Edits to a minibinder against a plant metal-dependent protein hydrolase

The target is a metal-dependent protein hydrolase from Magnoliopsida.

Target sequence: MAFFNSQSVRFHARSWLPARSIVMECIAERFDIDPSGEIMVLKRFCPWKLHLFELEAELKVEPLIKYVLYGDERGKQWRVQAVAASPDSFESRKPLPAQWRGLRDDELSKETRISGCVFVHMSGFIGGNQTYEGALVMARTALKM

Starting binder: NRREEALERMKEMMEKMMEEVLEDRKDDDDPDWIPEAFEEMFDTVFYLIMVKGRSEEEVKALLRKFVAFLMKR

Backbone model:
Amino acid sequence: MAFFNSQSVRFHARSWLPARSIVMECIAERFDIDPSGEIMVLKRFCPWKLHLFELEAELKVEPLIKYVLYGDERGKQWRVQAVAASPDSFESRKPLPAQWRGLRDDELSKETRISGCVFVHMSGFIGGNQTYEGALVMARTALKM
Amino acid sequence: NRREEALERMKEMMEKMMEEVLEDRKDDDDPDWIPEAFEEMFDTVFYLIMVKGRSEEEVKALLRKFVAFLMKR
């Protein structure tokens, strides 16, 4: 059983370099997403994470990006992922709020007062909303908390 | 080559680990974040093996910590 239908070692090798350019564009546009510059929207699914750390250091991004938003593979929902403190760490720079963690669906939407919430992981590293707009509100709210 | 063979072994291990996490979360309504998280972790594994030349032992240790992290309740 393979979780990568069309993905292989060669597929990843060929996709790595184009992903850097995608992430650079997304970083450059971060202030269009939110005035803080702390939220990035990934416009195309790609291996973005290690490029983000590298590019933040090279471009001297300040403040560091806290949340990355992207559509899931089905294109039906949106994810809010809290960026890890470092490439070797699972701890988030700013995890999603403790008050949201472990909640899902209607309970989460009630707690956040944001429509369409799907879940927030117990560690706060990732959450979901049915829409881009809802995911963006989740990220903006999390920044203030 | 040797690094490609190592990467394929780690991919197979990750597939089994993903099945374990999915089984742990089988009652969840939306398990799709799990494959997504594993695809992201594979990018790191690819980099560590193919670019940095890290050992399989180092990568396995990282993967065990990753699975434990994902299974937090």
């Amino acid at each position: 059983m393979a979780f990568f239908n069309s993905q292989s070692v060669r597929f990843h090798a060929r996709s790595w370099l184009p992903a850097r350019s995608i992430v650079m564009e997304c970083i450059a546009e971060r202030f269009d997403i939110d005035p803080s510059g702390e939220i990035m929207v990934l416009k195309r699914f790609c291996p973005w994470k290690l490029h983000l750390f590298e590019l933040e250091a090279e471009l001297k991004v300040e403040p560091l990006i806290k949340y990355v938003l992207y559509g899931d593979e089905r294109g039906k929902q949106w994810r809010v992922q809290a960026v890890a403190a470092s490439p070797d760490s699972f701890e988030s720079r700013k995890p999603l709020p403790a008050q949201w963690r472990g909640l899902r669906d209607d309970e989460l939407s009630k707690e956040t007062r944001i429509s369409g919430c799907v879940f927030v992981h117990m560690s706060g590293f990732i959450g979901g909303n049915q829409t881009y707009e809802g995911a963006l509100v989740m990220a903006r709210t999390a920044l203030k908390m | 080559n040797r690094r490609e063979e190592a990467l394929e072994r780690m991919k197979e291990m990750m597939e089994k680990m993903m099945e374990e996490v999915l089984e742990d979360r089988k009652d969840d309504d939306d398990p799709d974040w799990i494959p997504e998280a594993f695809e992201e972790m594979f990018d790191t594994v690819f980099y560590l093996i193919m670019v940095k030349g890290r050992s399989e032992e180092e990568v396995k240790a990282l993967l065990r910590k990753f699975v434990a992290f994902l299974m937090k309740r």

All structures and changes in binding here come from computation, not from experiment.

1. Q: Binder K65, in the third helix, rests against target F90. What does K to E at position 65 do? A: Predicted binding is about the same, so the starting design remains the parent, the best so far. E65 also rests on F90, which suggests that the side chain's carbon stem matters more here than its charge.

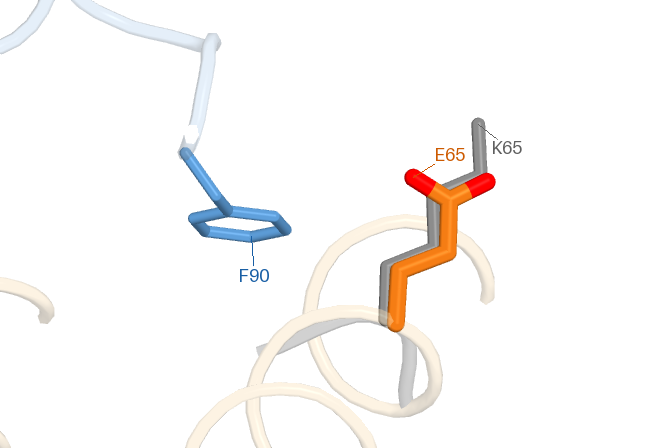
K to E at binder position 65 beside target F90, with the old side chain gray, the new one orange and target residues blue. These views use one predicted model apiece and draw its polar contacts as dashes; the text goes by what most predictions agree on, which may be fewer bonds.

2. Q: In the first helix, binder E15 touches target F3. How does E to A at position 15 fare? A: It ties with the parent by the score and is not kept. A15 has no lasting contact with the target, so the contact with F3 probably contributes little.

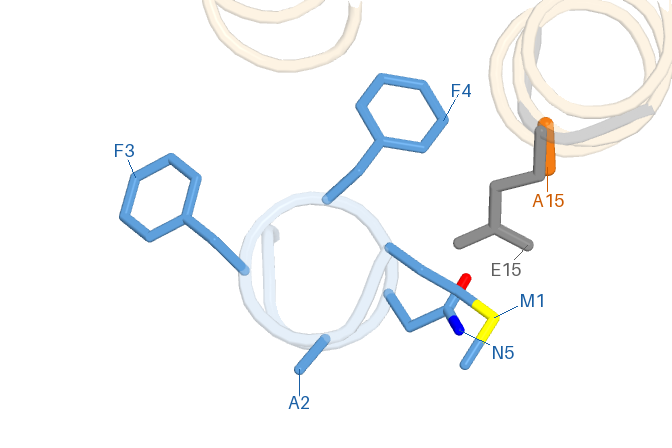
E to A at position 15, with target M1 through N5.

3. Q: Binder L7 lies against target V9, and binder K11 against target F4. What follows from L to E at position 7 with K to W at position 11? A: The design is expected to bind much like the parent, which stays. E7 leaves the target, and W11 only grazes target Q7. The first helix seems to be a minor part of the interface.

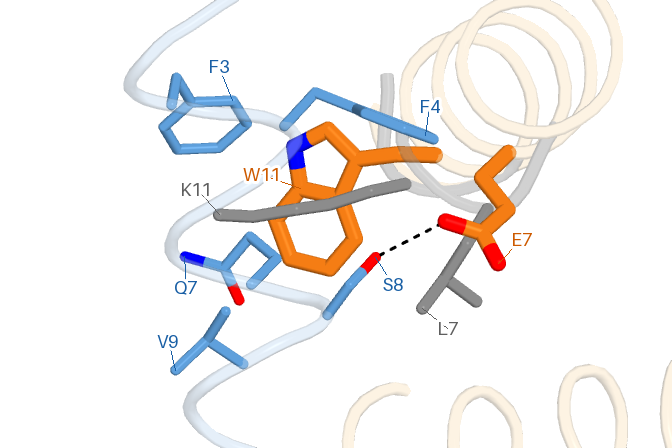
L to E at position 7 and K to W at position 11, with target F4, Q7 and V9.

4. Q: Binder E36, in the second helix, forms a salt bridge with target R79 but lies near the like-charged target D72. What about L to replace it, E to L at position 36? A: The complex is predicted to be about as stable, and the parent stands. L36 meets target F45 and D72. New packing and relief from repulsion may offset the loss of this salt bridge and of another between binder D32 and target R74.

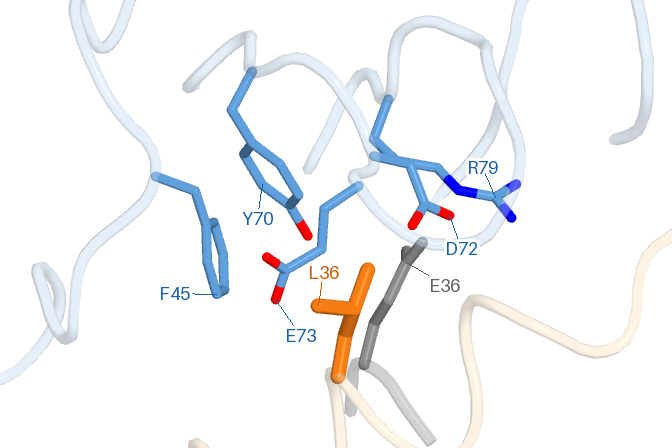
E to L at position 36, with target F45, D72 and R79.

5. Q: Binder D43, in the second helix, hydrogen-bonds to target H12 and touches target P47. What comes of D to Y at position 43? A: The design is expected to be a stronger binder and becomes the parent. Y43 lies against target H12, S15, W16 and P47. A broad aromatic ring probably suits this ring-rich patch better than a small charged group does.

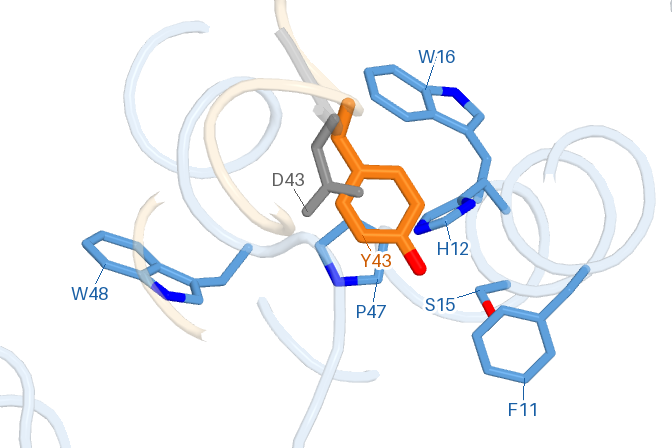
D to Y at position 43, with target H12, S15, W16 and P47.

6. Q: Binder L62, in the third helix, sits against target F90. How does L to F at position 62 compare? A: It is level with the parent by the score and is set aside. F62 keeps F90 and reaches target D88, while binder Y43 loses target S15 and binder Y47 loses target W16. The gain and losses may cancel.

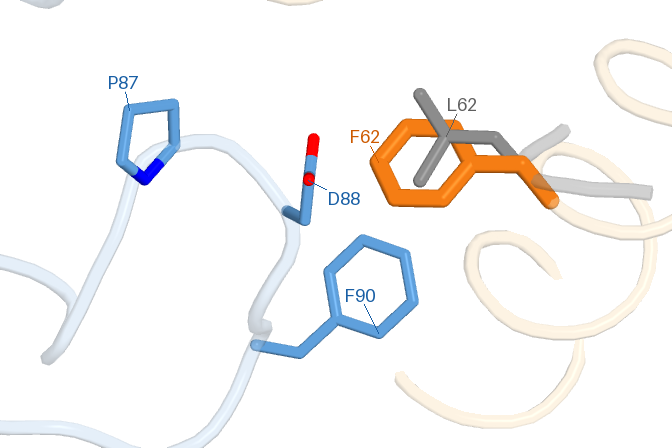
L to F at position 62, with target D88 and F90.

7. Q: The parent's K65 still touches target F90. Does K to R at position 65 matter? A: Little change in stability is predicted, and K65 stays. R65 holds the same contact, and binder T44 now meets target L50. Lysine, glutamate and arginine all seem to offer F90 an adequate stem.

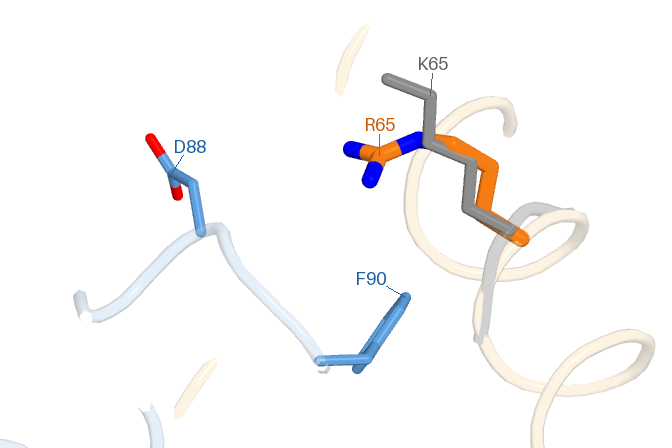
K to R at position 65, with target D88 and F90.

8. Q: Binder A37, in the second helix, has no lasting contact with the target. What happens with A to Q at position 37? A: The edit is predicted to stabilize the complex and is carried forward. Q37 hydrogen-bonds to target Y70 and Q81 and rests on target F125. Binder E40 gives up its bonds to Y70 and Q81 and trades a salt bridge with target K49 for a bond to that residue's backbone. The longer side chain likely helps by reaching polar partners that alanine cannot.

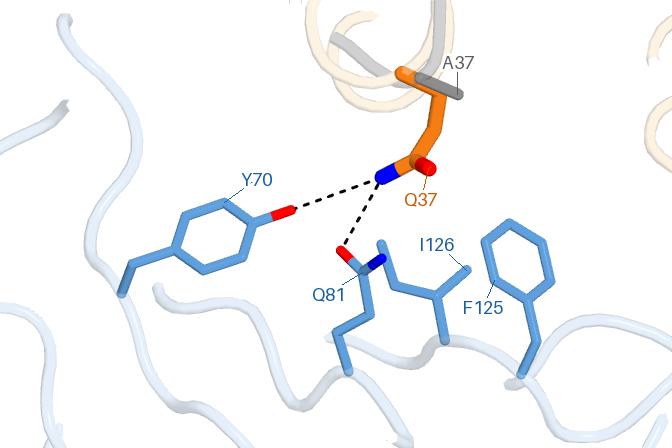
A to Q at position 37, with target Y70, Q81 and F125.

9. Q: In the second helix, binder F42 contacts target F4 and H12, and binder Y47 contacts target W16 and L50. What results from F to R at position 42 with Y to W at position 47? A: The design is superior by the score, and both edits enter the parent. R42 makes no steady contact, while W47 lies against target L50 and P87. The larger ring may cover this nonpolar surface better, but neither edit is tried alone, so neither can take the credit.

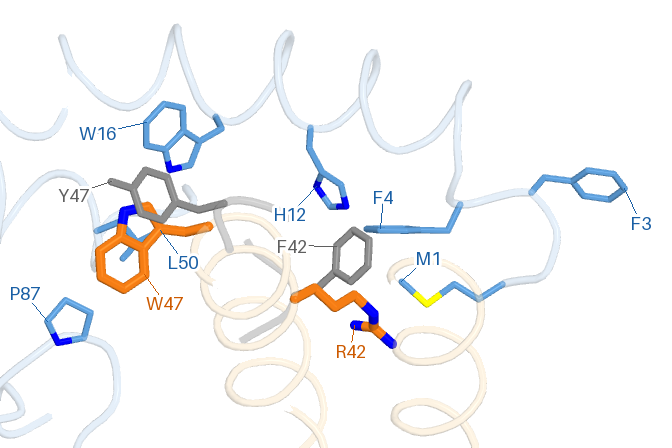
F to R at position 42 and Y to W at position 47, with target F4, H12, W16, L50 and P87.

10. Q: Binder F69, in the third helix, nestles against target F90, S123 and F125. What is the effect of F to H at position 69? A: Expected binding hardly moves, and F69 is retained. H69 keeps F90 and F125, loses S123 and makes a backbone hydrogen bond with target H121. A flat ring seems to serve here even when it is more polar.

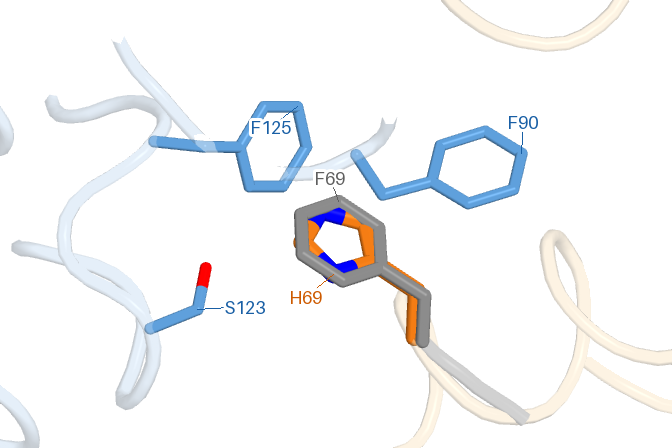
F to H at position 69, with target F90, S123 and F125.

11. Q: Binder K11 now touches target F4 and hydrogen-bonds to target S8. Where does K to L at position 11 leave the design? A: It is on a par with the parent by the score and is dropped. L11 holds neither contact, so both appear dispensable.

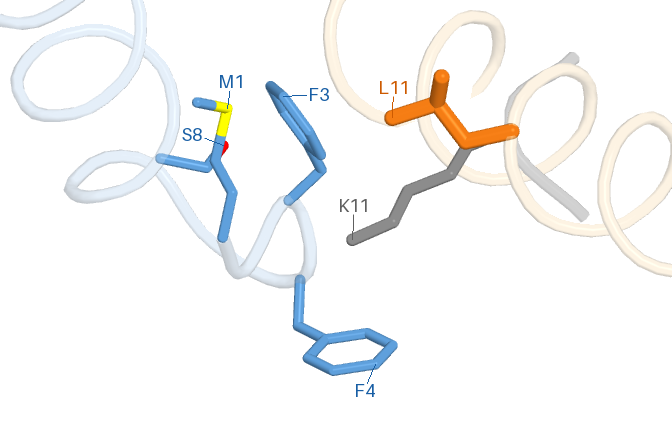
K to L at position 11, with target F4 and S8.

12. Q: Binder D32, in the second helix, pairs with target R74 but sits near the acidic target D72. What does D to W at position 32 bring? A: Predicted stability is essentially unchanged, as is the parent. W32 leans on R74. That packing, with the repulsion removed, may make up for the salt bridge.

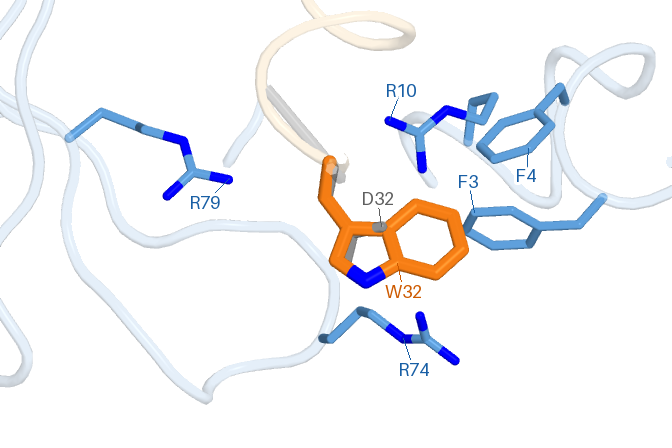
D to W at position 32, with target R74 and R79.

13. Q: Neither binder K16, in the first helix, nor binder V51, in the second, keeps contact with the target. What of K to E at position 16 with V to K at position 51? A: The design is expected to bind about equally well and is not adopted. Both new residues also stay clear of the target, which probably explains why the charge changes go unfelt.

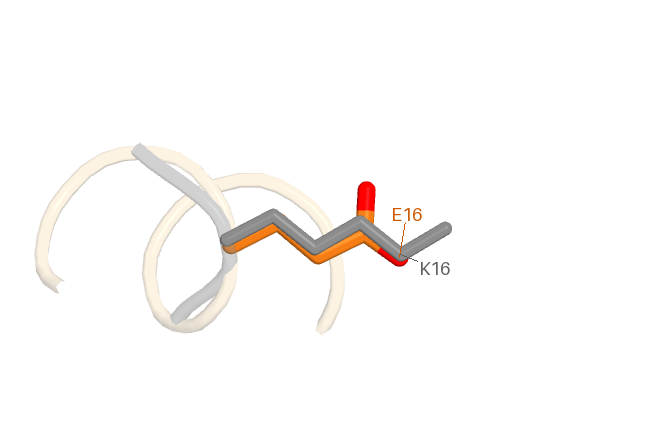
K to E at position 16, with no target residue near enough to draw.

14. Q: Binder K11 meets target F4 and S8. What if its side chain is removed, by K to G at position 11? A: The score again shows no real difference, and the parent stays. G11 has no regular partner on the target. Together with the tryptophan and leucine designs, this suggests that the interface depends little on this position.

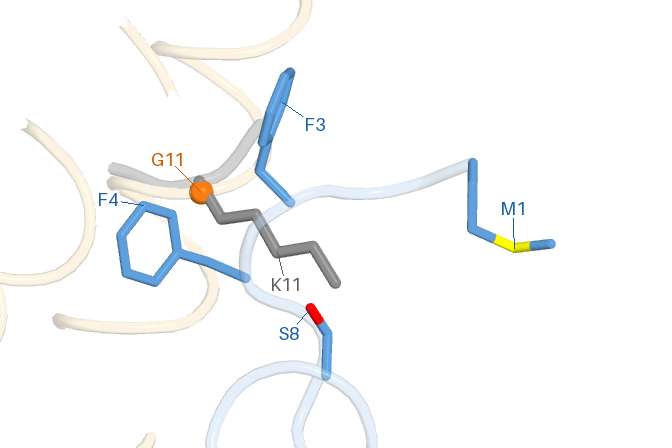
K to G at position 11, with target F4 and S8.

15. Q: Binder E40, in the second helix, touches target P47 and K49 and hydrogen-bonds to the backbone of target W48 and K49. How does E to W at position 40 turn out? A: The design is expected to be a far weaker binder, so E40 stays. W40 presses against target F45, C46, P47 and W48, the backbone bonds are gone, and the binder shifts on the target. Binder W33, E36 and L62 lose target R79, F45 and D88, respectively. The bulky ring probably does not fit, and it cannot accept hydrogen bonds as a carboxylate does.

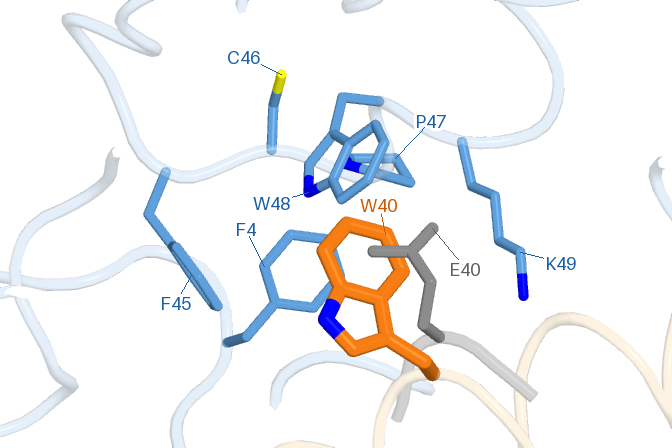
E to W at position 40, with target F45 through K49.

16. Q: Binder E39, in the second helix, has no persistent target contact in the parent. What does E to D at position 39 change? A: The edit is predicted to leave stability much as it is, and it is not kept. D39 lies near the like-charged target E73, but any repulsion seems too mild to matter.

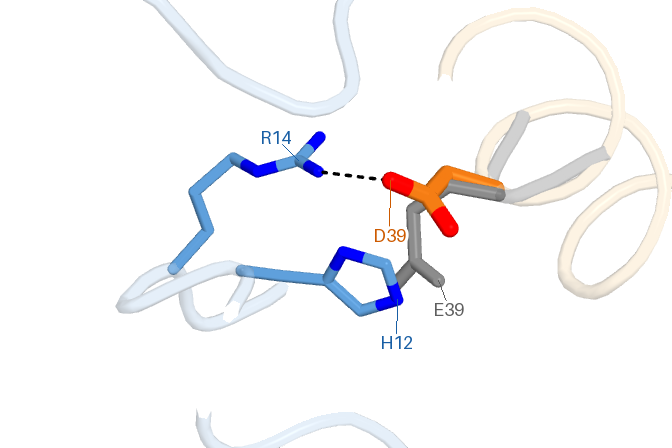
E to D at position 39, with target H12 and R14.

17. Q: Binder Q37 hydrogen-bonds to target Q81 and rests on target F125. How does Q to K at position 37 do? A: It matches the parent by the score, and Q37 remains. K37 bonds to target Y70 and Q81 and touches target F125 and I126, while binder E40 trades its backbone bond to target K49 for a salt bridge. Either long side chain with a hydrogen-bond donor at its tip seems to fill this role.

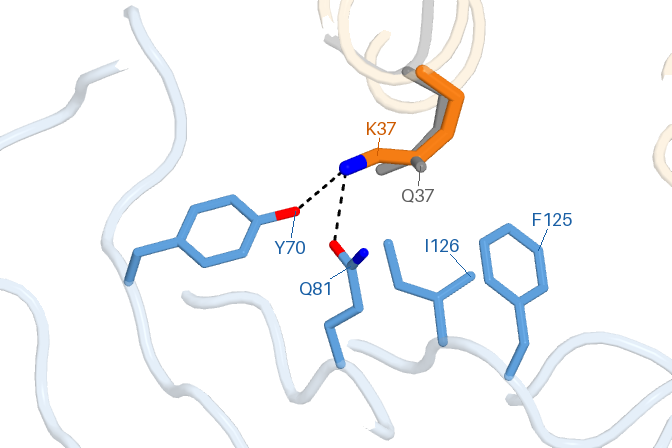
Q to K at position 37, with target Y70, Q81, F125 and I126.

The best overall is design 9, which carries A to Q at position 37, F to R at 42, D to Y at 43 and Y to W at 47. It is expected to be a far stronger binder than the starting design, and its interface is modelled with confidence.

Final binder: NRREEALERMKEMMEKMMEEVLEDRKDDDDPDWIPEQFEEMRYTVFWLIMVKGRSEEEVKALLRKFVAFLMKR

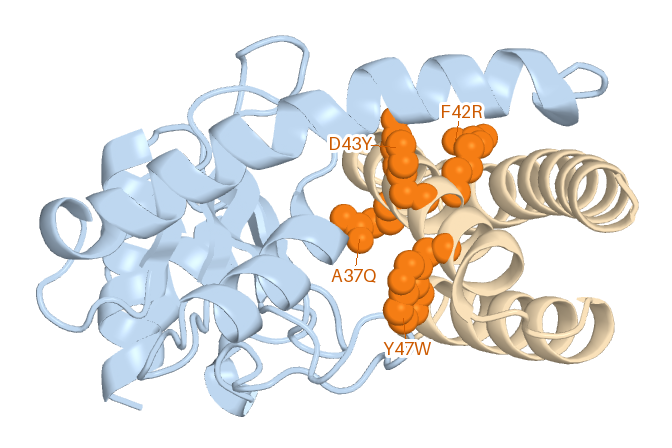
The final complex, with the target pale blue, the binder pale orange and the side chains that differ from the start as orange spheres.

The predictions favor a binder anchored by its second helix. They favor a long hydrogen-bond donor, Q or K, at position 37 near target Q81 and F125; glutamate at 40, bonded to the backbone of target W48 and K49; and tyrosine at 43 against target W16 and P47. Tryptophan at 47, against target L50 and P87, is favored in combination with arginine at 42. Binder W33 lies against target F119, H121, F125 and I126, and binder M41, L62, F66 and F69 surround target F90, though of these only 62 and 69 are varied, each tolerating a ring in exchange. Edits to the first helix and changes of charge at 32, 36 and 65 make little predicted difference. The thing to avoid is a bulky ring in place of the glutamate at position 40.